The target was a MazG family protein, with this sequence: MGTMDKIIKLSMENEKSLEQIALKMSEEVGEVSQALLSHLKASGSEYKKLGAEDVIEECVDVMIVAYSLIFKLGGNNSDIHRLTREKVDKWEEKVRG

The starting antibody Fv, numbered sequentially along each chain, was: VH: EVQLQQSGAELVKPGSSVKISCKTSGDGFTRSHINWVKQSHGKSLEWIGNIFPPAGVTRYNQKFKGKATLTVDKSSSTAYIQLNSLTSEDSAVYYCARSDYPVSEDGILGFEYWGQGTTLTVSS VL: DIVMTQSPASLSASVGDTVTITCRASEFIDNALTWYQQKQGGSPQLLVYAASNLADAVPSRFSGSGSGTQFSLKINRLQPEDFGTYYCQHVSGLLSAFGGGTKLEIK

Here is the predicted structure of the unmutated complex.
């Protein structure tokens, strides 16, 4: 069983409501900000002693929660791949102009 | 074994509405999309839309927005399609089809289970 | 919107022939391509999923291939029971689109 298949399975077994998953995502985004402020040694954040690896880890947590919400709404891997390609193509078009 | 049982053939007049049922096994309402497909006589298959019962989310092919309404009754494990403002162009066989939550590494499955089809004839 | 373009629309072949049916997607769909067989009077039946995986009980003379936007279904040593119509389909959790179909007639 691959990693994405495990995320799908755990997401569908998760008893959290859609609202609770969305709140969890907001929490994880806050932890990204916390880790980045500590890494940059921003005022009031220095005591947390978080580095670049911590920022990356929190970004992964955000990604996993986002996948869970997609799967709970009935999306699947094919939807993720298609939408990602579509949005990246639009981004490339804007950059190239 | 998964089975989808559709309601019987319908003969209706233009301008009326019809509601077609599709009963599935109870497990189909925890992890499955219920899809509806139109096939006009001698023509190809057209996807109408689907409903994902766990979240109650519906999606429609743009061609069928306003024509079709998809609903479910979770207590009876039954999906429904309502077709409104019927014309002769709505005469077709209508299928329900089920695509289950994938458990394979690919995670991409087609419509594994199909109902027997319901013939709708719109005639004056 | 994803448009699936299937060819040929109809095909006549003899028992024992090898035939190939093609399907093109209007945009990149990875391997999210499914093939169905529909015999006269019946519901469609799943043949191939994820472009190349045979569904249960499908004879090995069927094979699917392709990825991205170009896909094929090949039937080796055509049998009398292979008569019918074949459809490709892009399918996901949120949408689906069928090809126009290929009617296979066996002489």
């Amino acid at each position: 069983m691959g990693t994405m298949d495990k995320i799908i399975k755990l997401s569908m077994e998760n008893e959290k409501s859609l609202e609770q998953i969305a709140l969890k995502m907001s929490e994880e985004v806050g932890e990204v900000s916390q880790a980045l402020l500590s890494h940059l040694k921003a005022s009031g954040s220095e005591y947390k002693k978080l580095g670049a690896e911590d920022v990356i880890e929190e970004c992964v947590d955000v990604m996993i929660v986002a996948y869970s919400l997609i799967f709970k709404l009935g999306g699947n891997n094919s939807d993720i791949h298609r939408l990602t390609r579509e949005k990246v193509d639009k981004w490339e078009e804007k950059v190239r102009g | 074994e998964v089975q989808l049982q559709q309601s019987g053939a319908e003969l209706v007049k233009p301008g009326s509405s019809v509601k077609i049922s599709c009963k599935t096994s109870g497990d189909g309402f925890t992890r499955s999309h219920i899809n509806w497909v139109k096939q006009s006589h001698g023509k190809s298959l057209e996807w109408i839309g689907n409903i994902f019962p766990p979240a109650g989310v519906t999606r429609y092919n743009q061609k069928f927005k306003g024509k079709a309404t998809l609903t479910v009754d979770k207590s009876s494990s039954t999906a429904y399609i309502q077709l409104n403002s019927l014309t002769s162009e709505d005469s077709a066989v209508y299928y329900c089809a089920r695509s289950d939550y994938p458990v394979s590494e690919d995670g991409i499955l087609g419509f594994e289970y199909w109902g027997q089809g319901t013939t709708l004839t719109v005639s004056s | 919107d994803i448009v699936m373009t299937q060819s040929p629309a109809s095909l006549s072949a003899s028992v024992g022939d090898t035939v190939t049916i093609t399907c093109r997607a209007s945009e990149f769909i990875d391997n999210a391509l499914t093939w169905y067989q529909q015999k006269q009077g019946g519901s469609p039946q799943l043949l191939v999923y994820a472009a190349s995986n045979l569904a249960d009980a499908v004879p090995s003379r069927f094979s699917g291939s392709g990825s991205g936007t170009q896909f094929s279904l090949k039937i080796n040593r055509l049998q009398p029971e292979d008569f019918g119509t074949y459809y490709c389909q892009h399918v996901s959790g949120l949408l689906s689109a069928f090809g126009g179909g290929t009617k296979l007639e066996i002489k």

Every structure here was predicted, and the effect of each change was inferred from those predictions rather than measured.

The first candidate carried heavy Val103→Met, in CDR-H3, where the valine had made no steady contact with the target. It ranked better than the starting design and became the parent. The methionine lay against target Lys9 and Met12, probably because its longer side chain could reach that helix. Nearby, heavy Tyr101 left target Ile8, met Phe71 and Gly74, and gained a hydrogen bond to the Gly75 backbone.

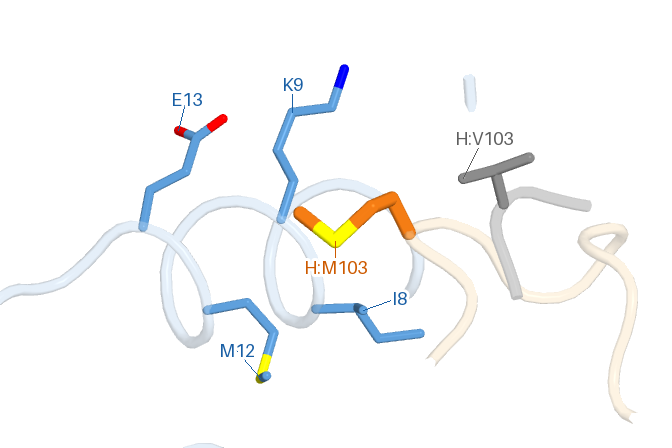
Heavy Val103→Met is shown with the old side chain in gray, the new one in orange, and target Ile8, Lys9, Met12 and Glu13 in blue. The close-ups each come from a single predicted structure, whose polar contacts are dashed; the text goes by what most predictions agree on, which may be fewer bonds.

The next candidate combined heavy Tyr101→Arg with light Val91→Met. The tyrosine touched target Met12, Phe71 and the loop from Gly74 to Asn76, while the valine only grazed target Ser78. Predicted binding was much weaker, with no reliable placement of the antibody. Putting a charge where a ring had met largely nonpolar surface was a plausible cause, though the light-chain change may have contributed.

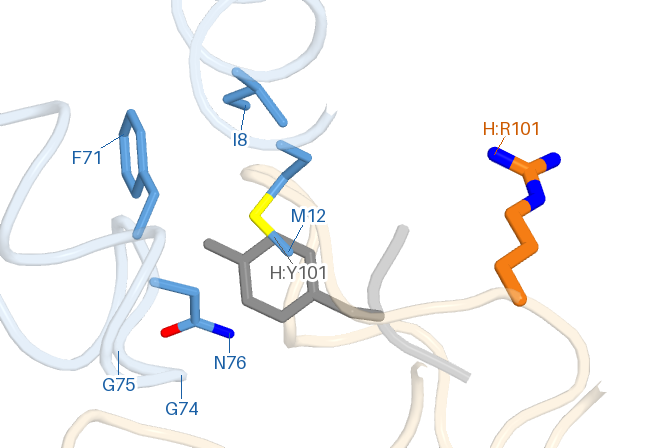
Heavy Tyr101→Arg is overlaid on the parent's pose, near target Met12, Phe71 and Gly75.

Then came heavy Arg31→Tyr, in CDR-H1, with heavy Leu109→Ile, in CDR-H3. The arginine rested on target Met12, and the leucine brushed target Asn76. This pair ranked far worse. No dependable arrangement of the complex emerged, and those modest original contacts did not explain so large a loss.

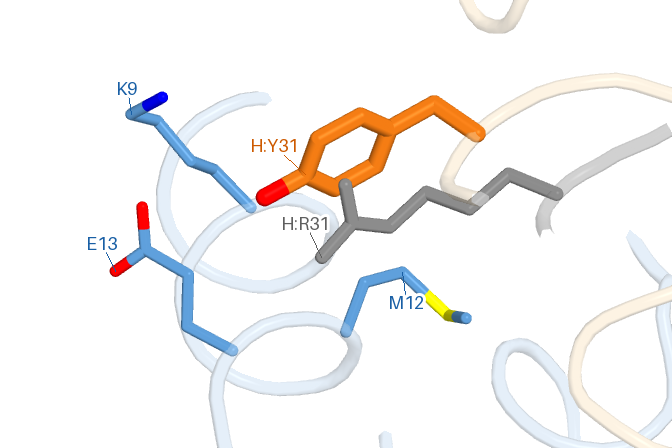
Heavy Arg31→Tyr appears beside target Lys9, Met12 and Glu13.

Light Leu94→Asp altered a CDR-L3 residue that lay against target Gly75 and Asp79 and hydrogen-bonded to Asp79 through its backbone. The change was predicted to destabilize the complex severely, leaving the binding geometry uncertain. In this parent, giving up the leucine's packing while bringing two negative charges together was probably too costly.

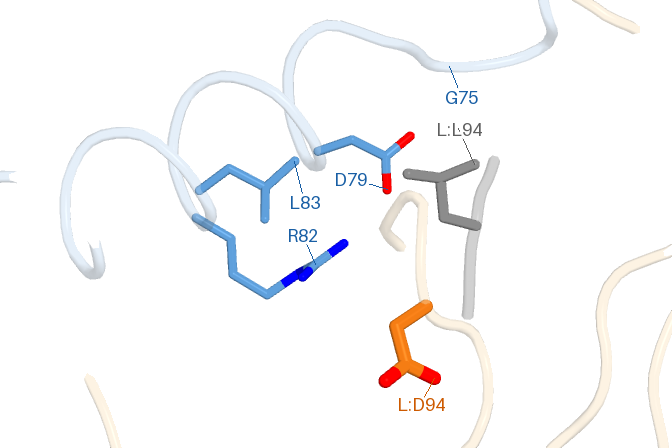
Light Leu94→Asp is overlaid on the parent's pose, with target Gly75, Asp79, Arg82 and Leu83.

Another candidate paired heavy Arg31→Leu with light Ala32→Asp, in CDR-L1. The arginine sat against target Met12, and the alanine scarcely reached target Ser78. The modelled interaction got stronger, and both changes were carried forward. Light Asp32 packed against Ser78 and hydrogen-bonded to it, whereas heavy Leu31 only skimmed Met12. Heavy Ser104 loosened from target Asp5, and hydrogen bonds disappeared between heavy Glu105 and target Asn77 and between light Asp30 and target His81. The new bond may have outweighed these losses, but neither change was tested alone.

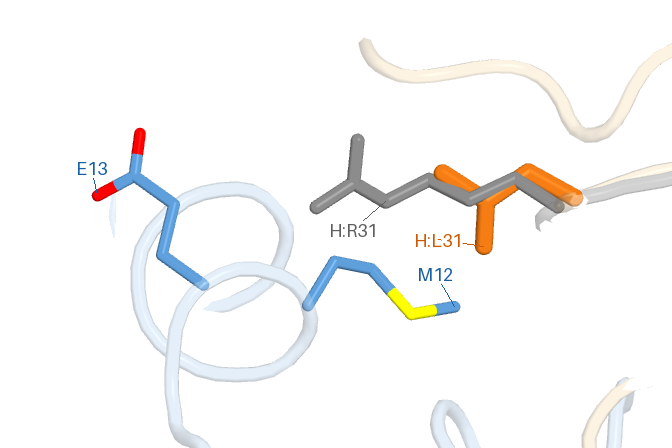
Heavy Arg31→Leu is drawn with target Met12 and Glu13.

In CDR-H2, heavy Phe52→Arg came with heavy Val57→Thr. The phenylalanine covered target Leu73 and Gly74, and the valine just reached Leu73. Together they were expected to reduce affinity sharply, and the antibody could not be placed with confidence. Both changes added polarity opposite a leucine, which probably suited that surface poorly.

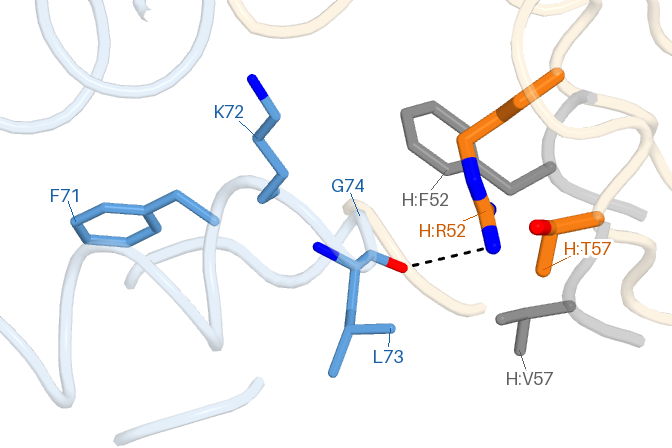
Heavy Phe52→Arg and Val57→Thr appear with target Phe71, Lys72, Leu73 and Gly74.

Light Gly93→Asp and light Leu94→Asp were then tried together. Both original residues hydrogen-bonded to target Asp79 through their backbones, and the leucine also touched target Gly75. The candidate ranked far below the parent and yielded no trustworthy structure. Repulsion between Asp79 and the added carboxylates was a reasonable suspicion.

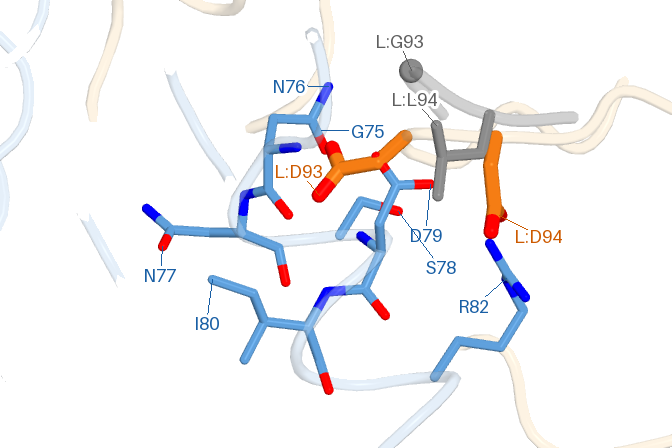
Light Gly93→Asp and Leu94→Asp are overlaid on the parent's pose, near target Gly75, Asn76, Asp79 and Arg82.

Heavy Leu109→Asp was combined with light Leu95→Ser. The heavy-chain leucine lightly touched target Asn76 and Ser78, and the light-chain one leaned on target Arg82. Predicted binding was weaker. Heavy Asp109 only grazed Ser78, and light Ser95 hardly reached Arg82. Lost packing against the arginine may have mattered, as may the cost of an aspartate with no evident bonding partner.

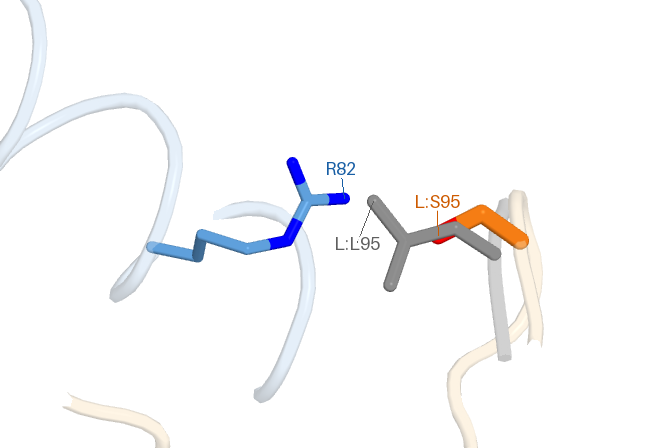
Light Leu95→Ser is shown beside target Arg82.

The following candidate carried heavy Phe52→Tyr and heavy Glu105→Met. The phenylalanine lay on target Leu73 and Gly74. The glutamate touched target Met4 and made a backbone hydrogen bond to target Asp5, close to that residue's like charge. The modelled interaction got weaker. Yet the tyrosine kept the phenylalanine's contacts, and the methionine kept the glutamate's packing and backbone bond, removed the like charge and reached target Asn77. The contacts therefore offered no clear explanation.

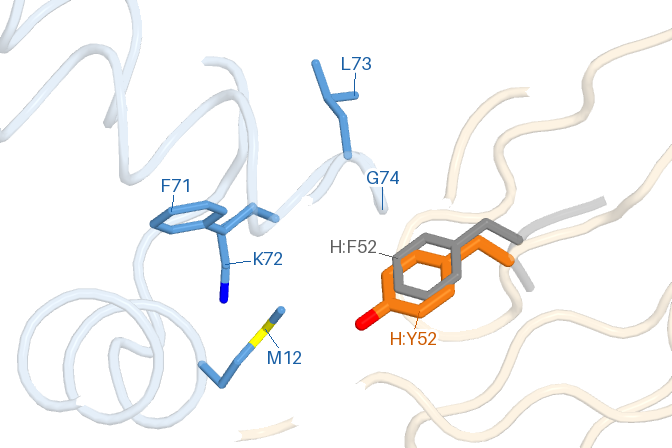
Heavy Phe52→Tyr appears with target Met12, Lys72, Leu73 and Gly74.

Light Ser92→Glu replaced a CDR-L3 serine that hydrogen-bonded to target Asp79. It ranked far worse, and the prediction settled on no convincing complex. A serine hydroxyl can donate a hydrogen bond to a carboxylate, whereas a charged glutamate cannot, so the change probably turned an attraction into a repulsion.

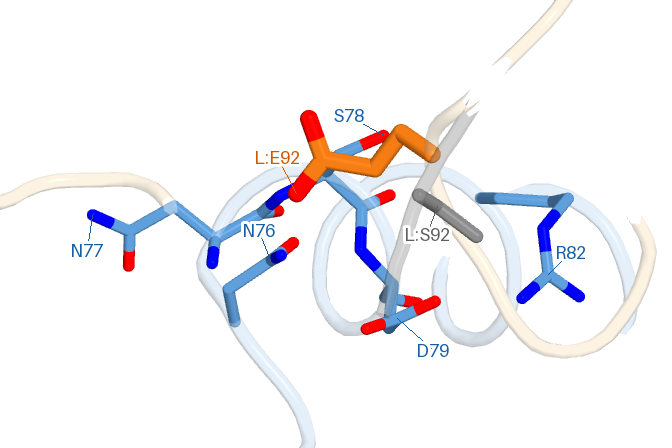
Light Ser92→Glu is overlaid on the parent's pose, near target Ser78, Asp79 and Arg82.

Next, heavy Ser104→Thr accompanied light Gly93→Ile. The serine made glancing contact with target Asp5 and Ile8, and the glycine's backbone bonded to target Asp79. The pair was predicted to destabilize the complex greatly. The threonine packed against Asp5 and the isoleucine against target Gly74 and Asn76, but light residues 93 and 94 both lost their backbone bonds to Asp79. Light Leu94 also left target Gly75, and heavy His33 lost its bond to the target Gly74 backbone. A branched side chain at light 93 may have displaced the loop, although the threonine could not be excluded as a cause.

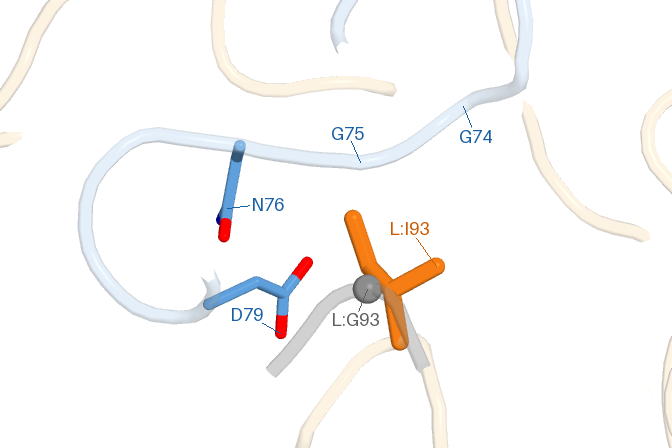
Light Gly93→Ile is drawn with target Gly74, Gly75, Asn76 and Asp79.

Light Leu94→Asp then returned on its own, now in the parent containing heavy Leu31 and light Asp32. The leucine still touched target Gly75 and Asp79, with its backbone bonded to the latter. Predicted binding was again much weaker, and the geometry was unresolved. The leucine's packing apparently still counted for more than anything an aspartate could offer in this setting.

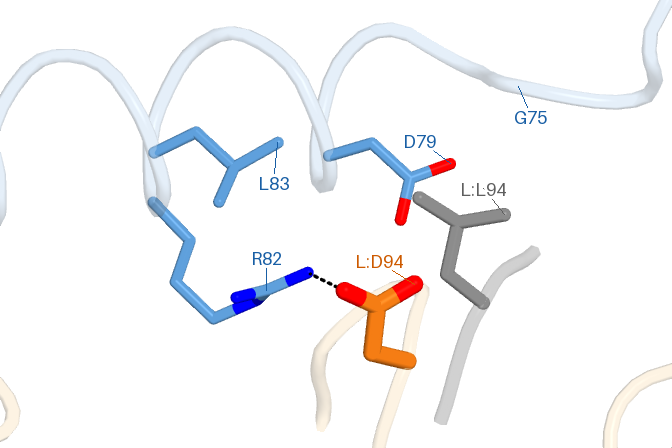
Light Leu94→Asp appears among target Gly75, Asp79, Arg82 and Leu83.

Heavy Glu105→Tyr replaced the CDR-H3 glutamate that touched target Met4 and sat near the negative charge of target Asp5. The change was expected to enhance affinity, and this candidate became the parent. The tyrosine kept the backbone bond to Asp5 and nestled against target Met4, Ile8, Phe71 and Asn77. It also added a backbone bond to Asn77 and a hydrogen bond to target His81. A large ring with a polar tip probably suited this mixed surface between helices.

Elsewhere, heavy Phe52 gained contact with target Lys72, heavy Leu109 settled onto target Asn76, and the light Gly93 backbone bonded to that same asparagine. Heavy Met103 came away from target Met12, as did light Leu94 from target Gly75.

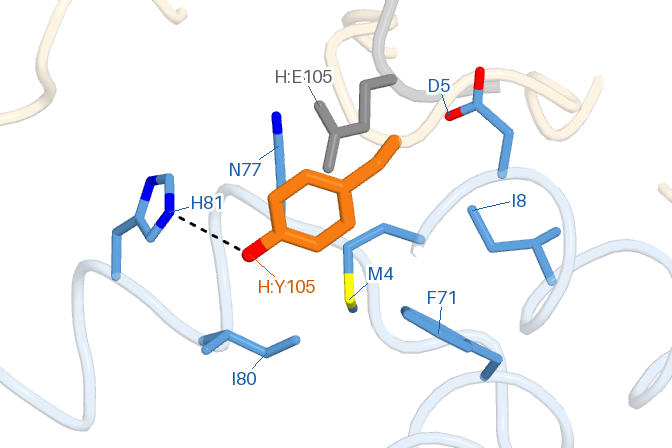
Heavy Glu105→Tyr is shown with target Met4, Asp5, Ile8, Phe71, Asn77 and His81.

Heavy Ala55→Met lengthened a CDR-H2 residue that only brushed target Leu18, Lys72 and Leu73. The modelled interaction was essentially unchanged, so the parent stayed. The methionine did pack against Leu18 and Lys72, and heavy Val57 closed onto Leu73. Perhaps the cost of ordering a flexible side chain offset the added contact.

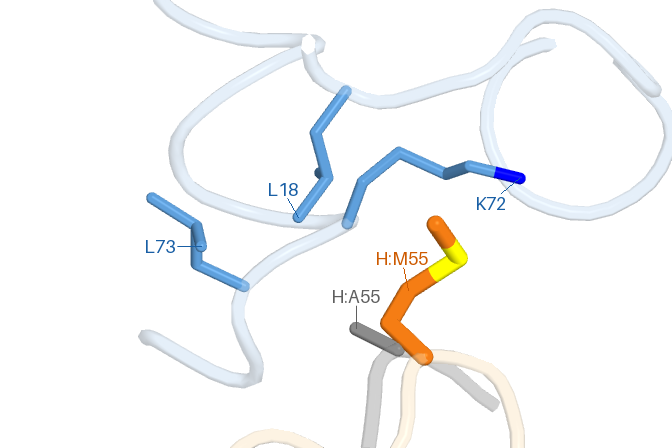
Heavy Ala55→Met appears beside target Leu18, Lys72 and Leu73.

Heavy Tyr101→Gly was paired with heavy Leu109→Phe. The tyrosine spanned target Met12 and Gly74 to Asn76, bonding to the Gly75 backbone, while the leucine rested on Asn76. The candidate ranked far worse, with no credible docking arrangement. Removing the tyrosine probably left a gap in the interface, and the bulkier residue at 109 may have added strain.

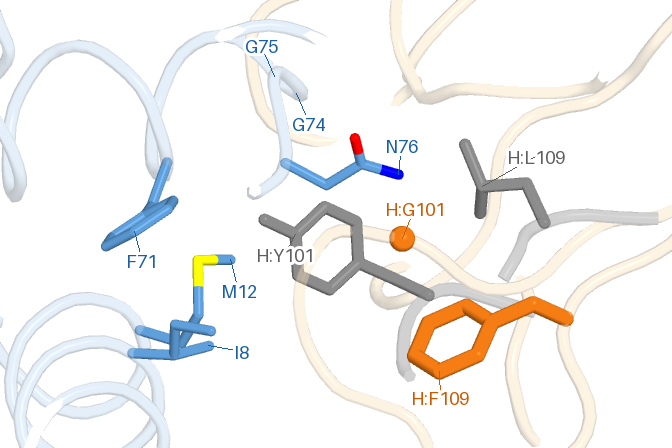
Heavy Tyr101→Gly and Leu109→Phe are drawn with target Met12, Gly74, Gly75 and Asn76.

Another candidate brought together heavy Pro54→Leu, heavy Ala55→Met and light Leu94→Asp. The proline had no consistent target contact, and the alanine skimmed target Leu18, Lys72 and Leu73. The light-chain leucine touched target Asp79 and bonded to it through the backbone. The combination was predicted to stabilize the complex, and all three changes were kept.

Heavy Leu54 met target Lys72, and heavy Met55 lay across target Ser17, Leu18 and Lys72. Heavy Val57 and Tyr105 gained packing against target Leu73 and His81, respectively. Light Asp94 kept its contacts with Asp79 despite the like charge, and formed a salt bridge with target Arg82. That bridge may have offset the repulsion, and the leucine may have become easier to replace once it had left target Gly75. Still, no single change could be credited with the gain.

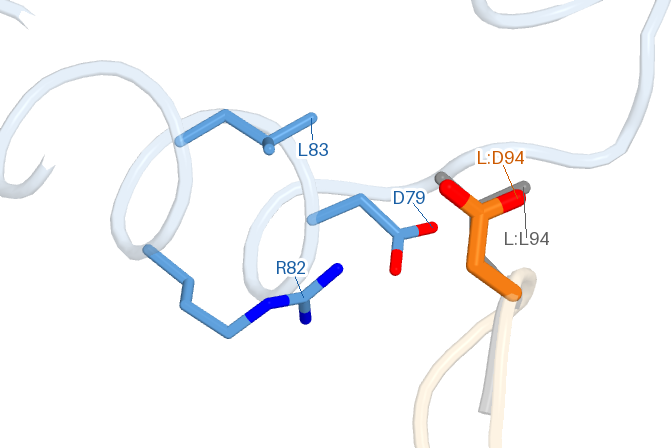
Light Leu94→Asp is shown with target Asp79, Arg82 and Leu83.

Heavy Tyr101→Asn replaced the ring that now touched target Ile8, Met12 and Gly74 to Asn76 and bonded to the Gly75 backbone. Predicted binding was far weaker, and no well-defined complex resulted. Asparagine can form hydrogen bonds too, but it was probably too short to bridge the helix and the loop.

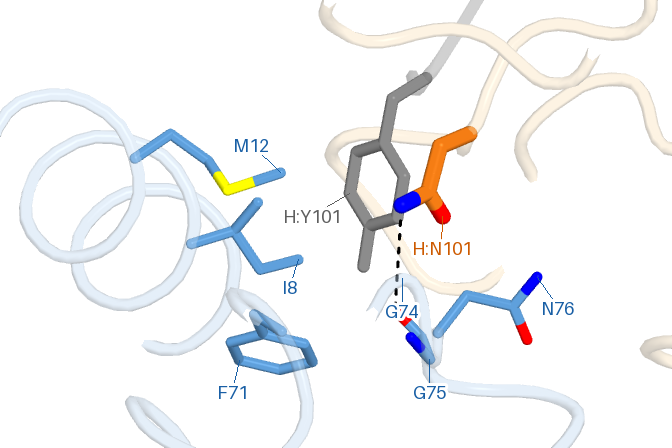
Heavy Tyr101→Asn appears with target Ile8, Met12, Gly74, Gly75 and Asn76.

The best design overall carried heavy Arg31→Leu, Pro54→Leu, Ala55→Met, Val103→Met and Glu105→Tyr, with light Ala32→Asp and Leu94→Asp. It ranked far better than the start, and its interface was predicted with confidence.

Its sequence was: VH: EVQLQQSGAELVKPGSSVKISCKTSGDGFTLSHINWVKQSHGKSLEWIGNIFPLMGVTRYNQKFKGKATLTVDKSSSTAYIQLNSLTSEDSAVYYCARSDYPMSYDGILGFEYWGQGTTLTVSS VL: DIVMTQSPASLSASVGDTVTITCRASEFIDNDLTWYQQKQGGSPQLLVYAASNLADAVPSRFSGSGSGTQFSLKINRLQPEDFGTYYCQHVSGDLSAFGGGTKLEIK

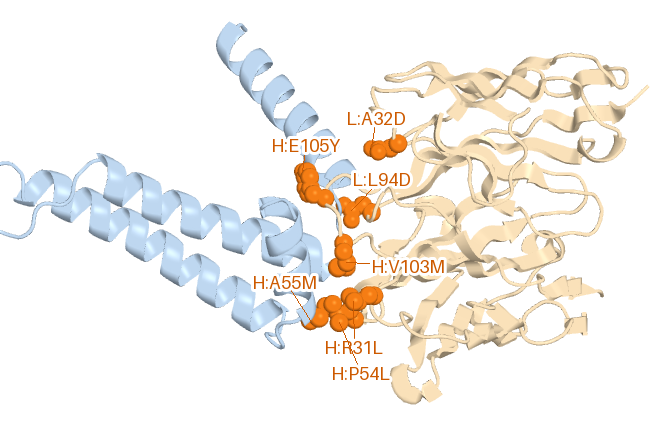
The whole final complex shows the target in pale blue, the antibody in pale orange, and the side chains that differ from the start as orange spheres.

So what did this target want from a binder? On the heavy chain, the predictions favored tyrosine at 101, spanning target Met12 and the loop around Gly75, and at 105, reaching from target Met4 and Ile8 to His81. They favored a long nonpolar side chain at 103. They also favored a hydrophobic CDR-H2, including Phe52, over target Lys72 to Gly74, with heavy His33 bonding to the Gly74 backbone.

On the light chain, the predictions favored serine at 92 and glycine at 93, preserving the hydrogen bonds to target Asp79. The preferred design also had an aspartate at 32 bonding to target Ser78 and a leucine at 95 against target Arg82.

They argued against replacing heavy Tyr101 or putting an acid at light 92. Less certainly, because those changes came in pairs, they disfavored bulk or charge at light 93 and substitutions at heavy 52 or 109. Aspartate at light 94 was favored only in one combination, where it reached target Arg82, so its predicted value depended on the rest of the interface.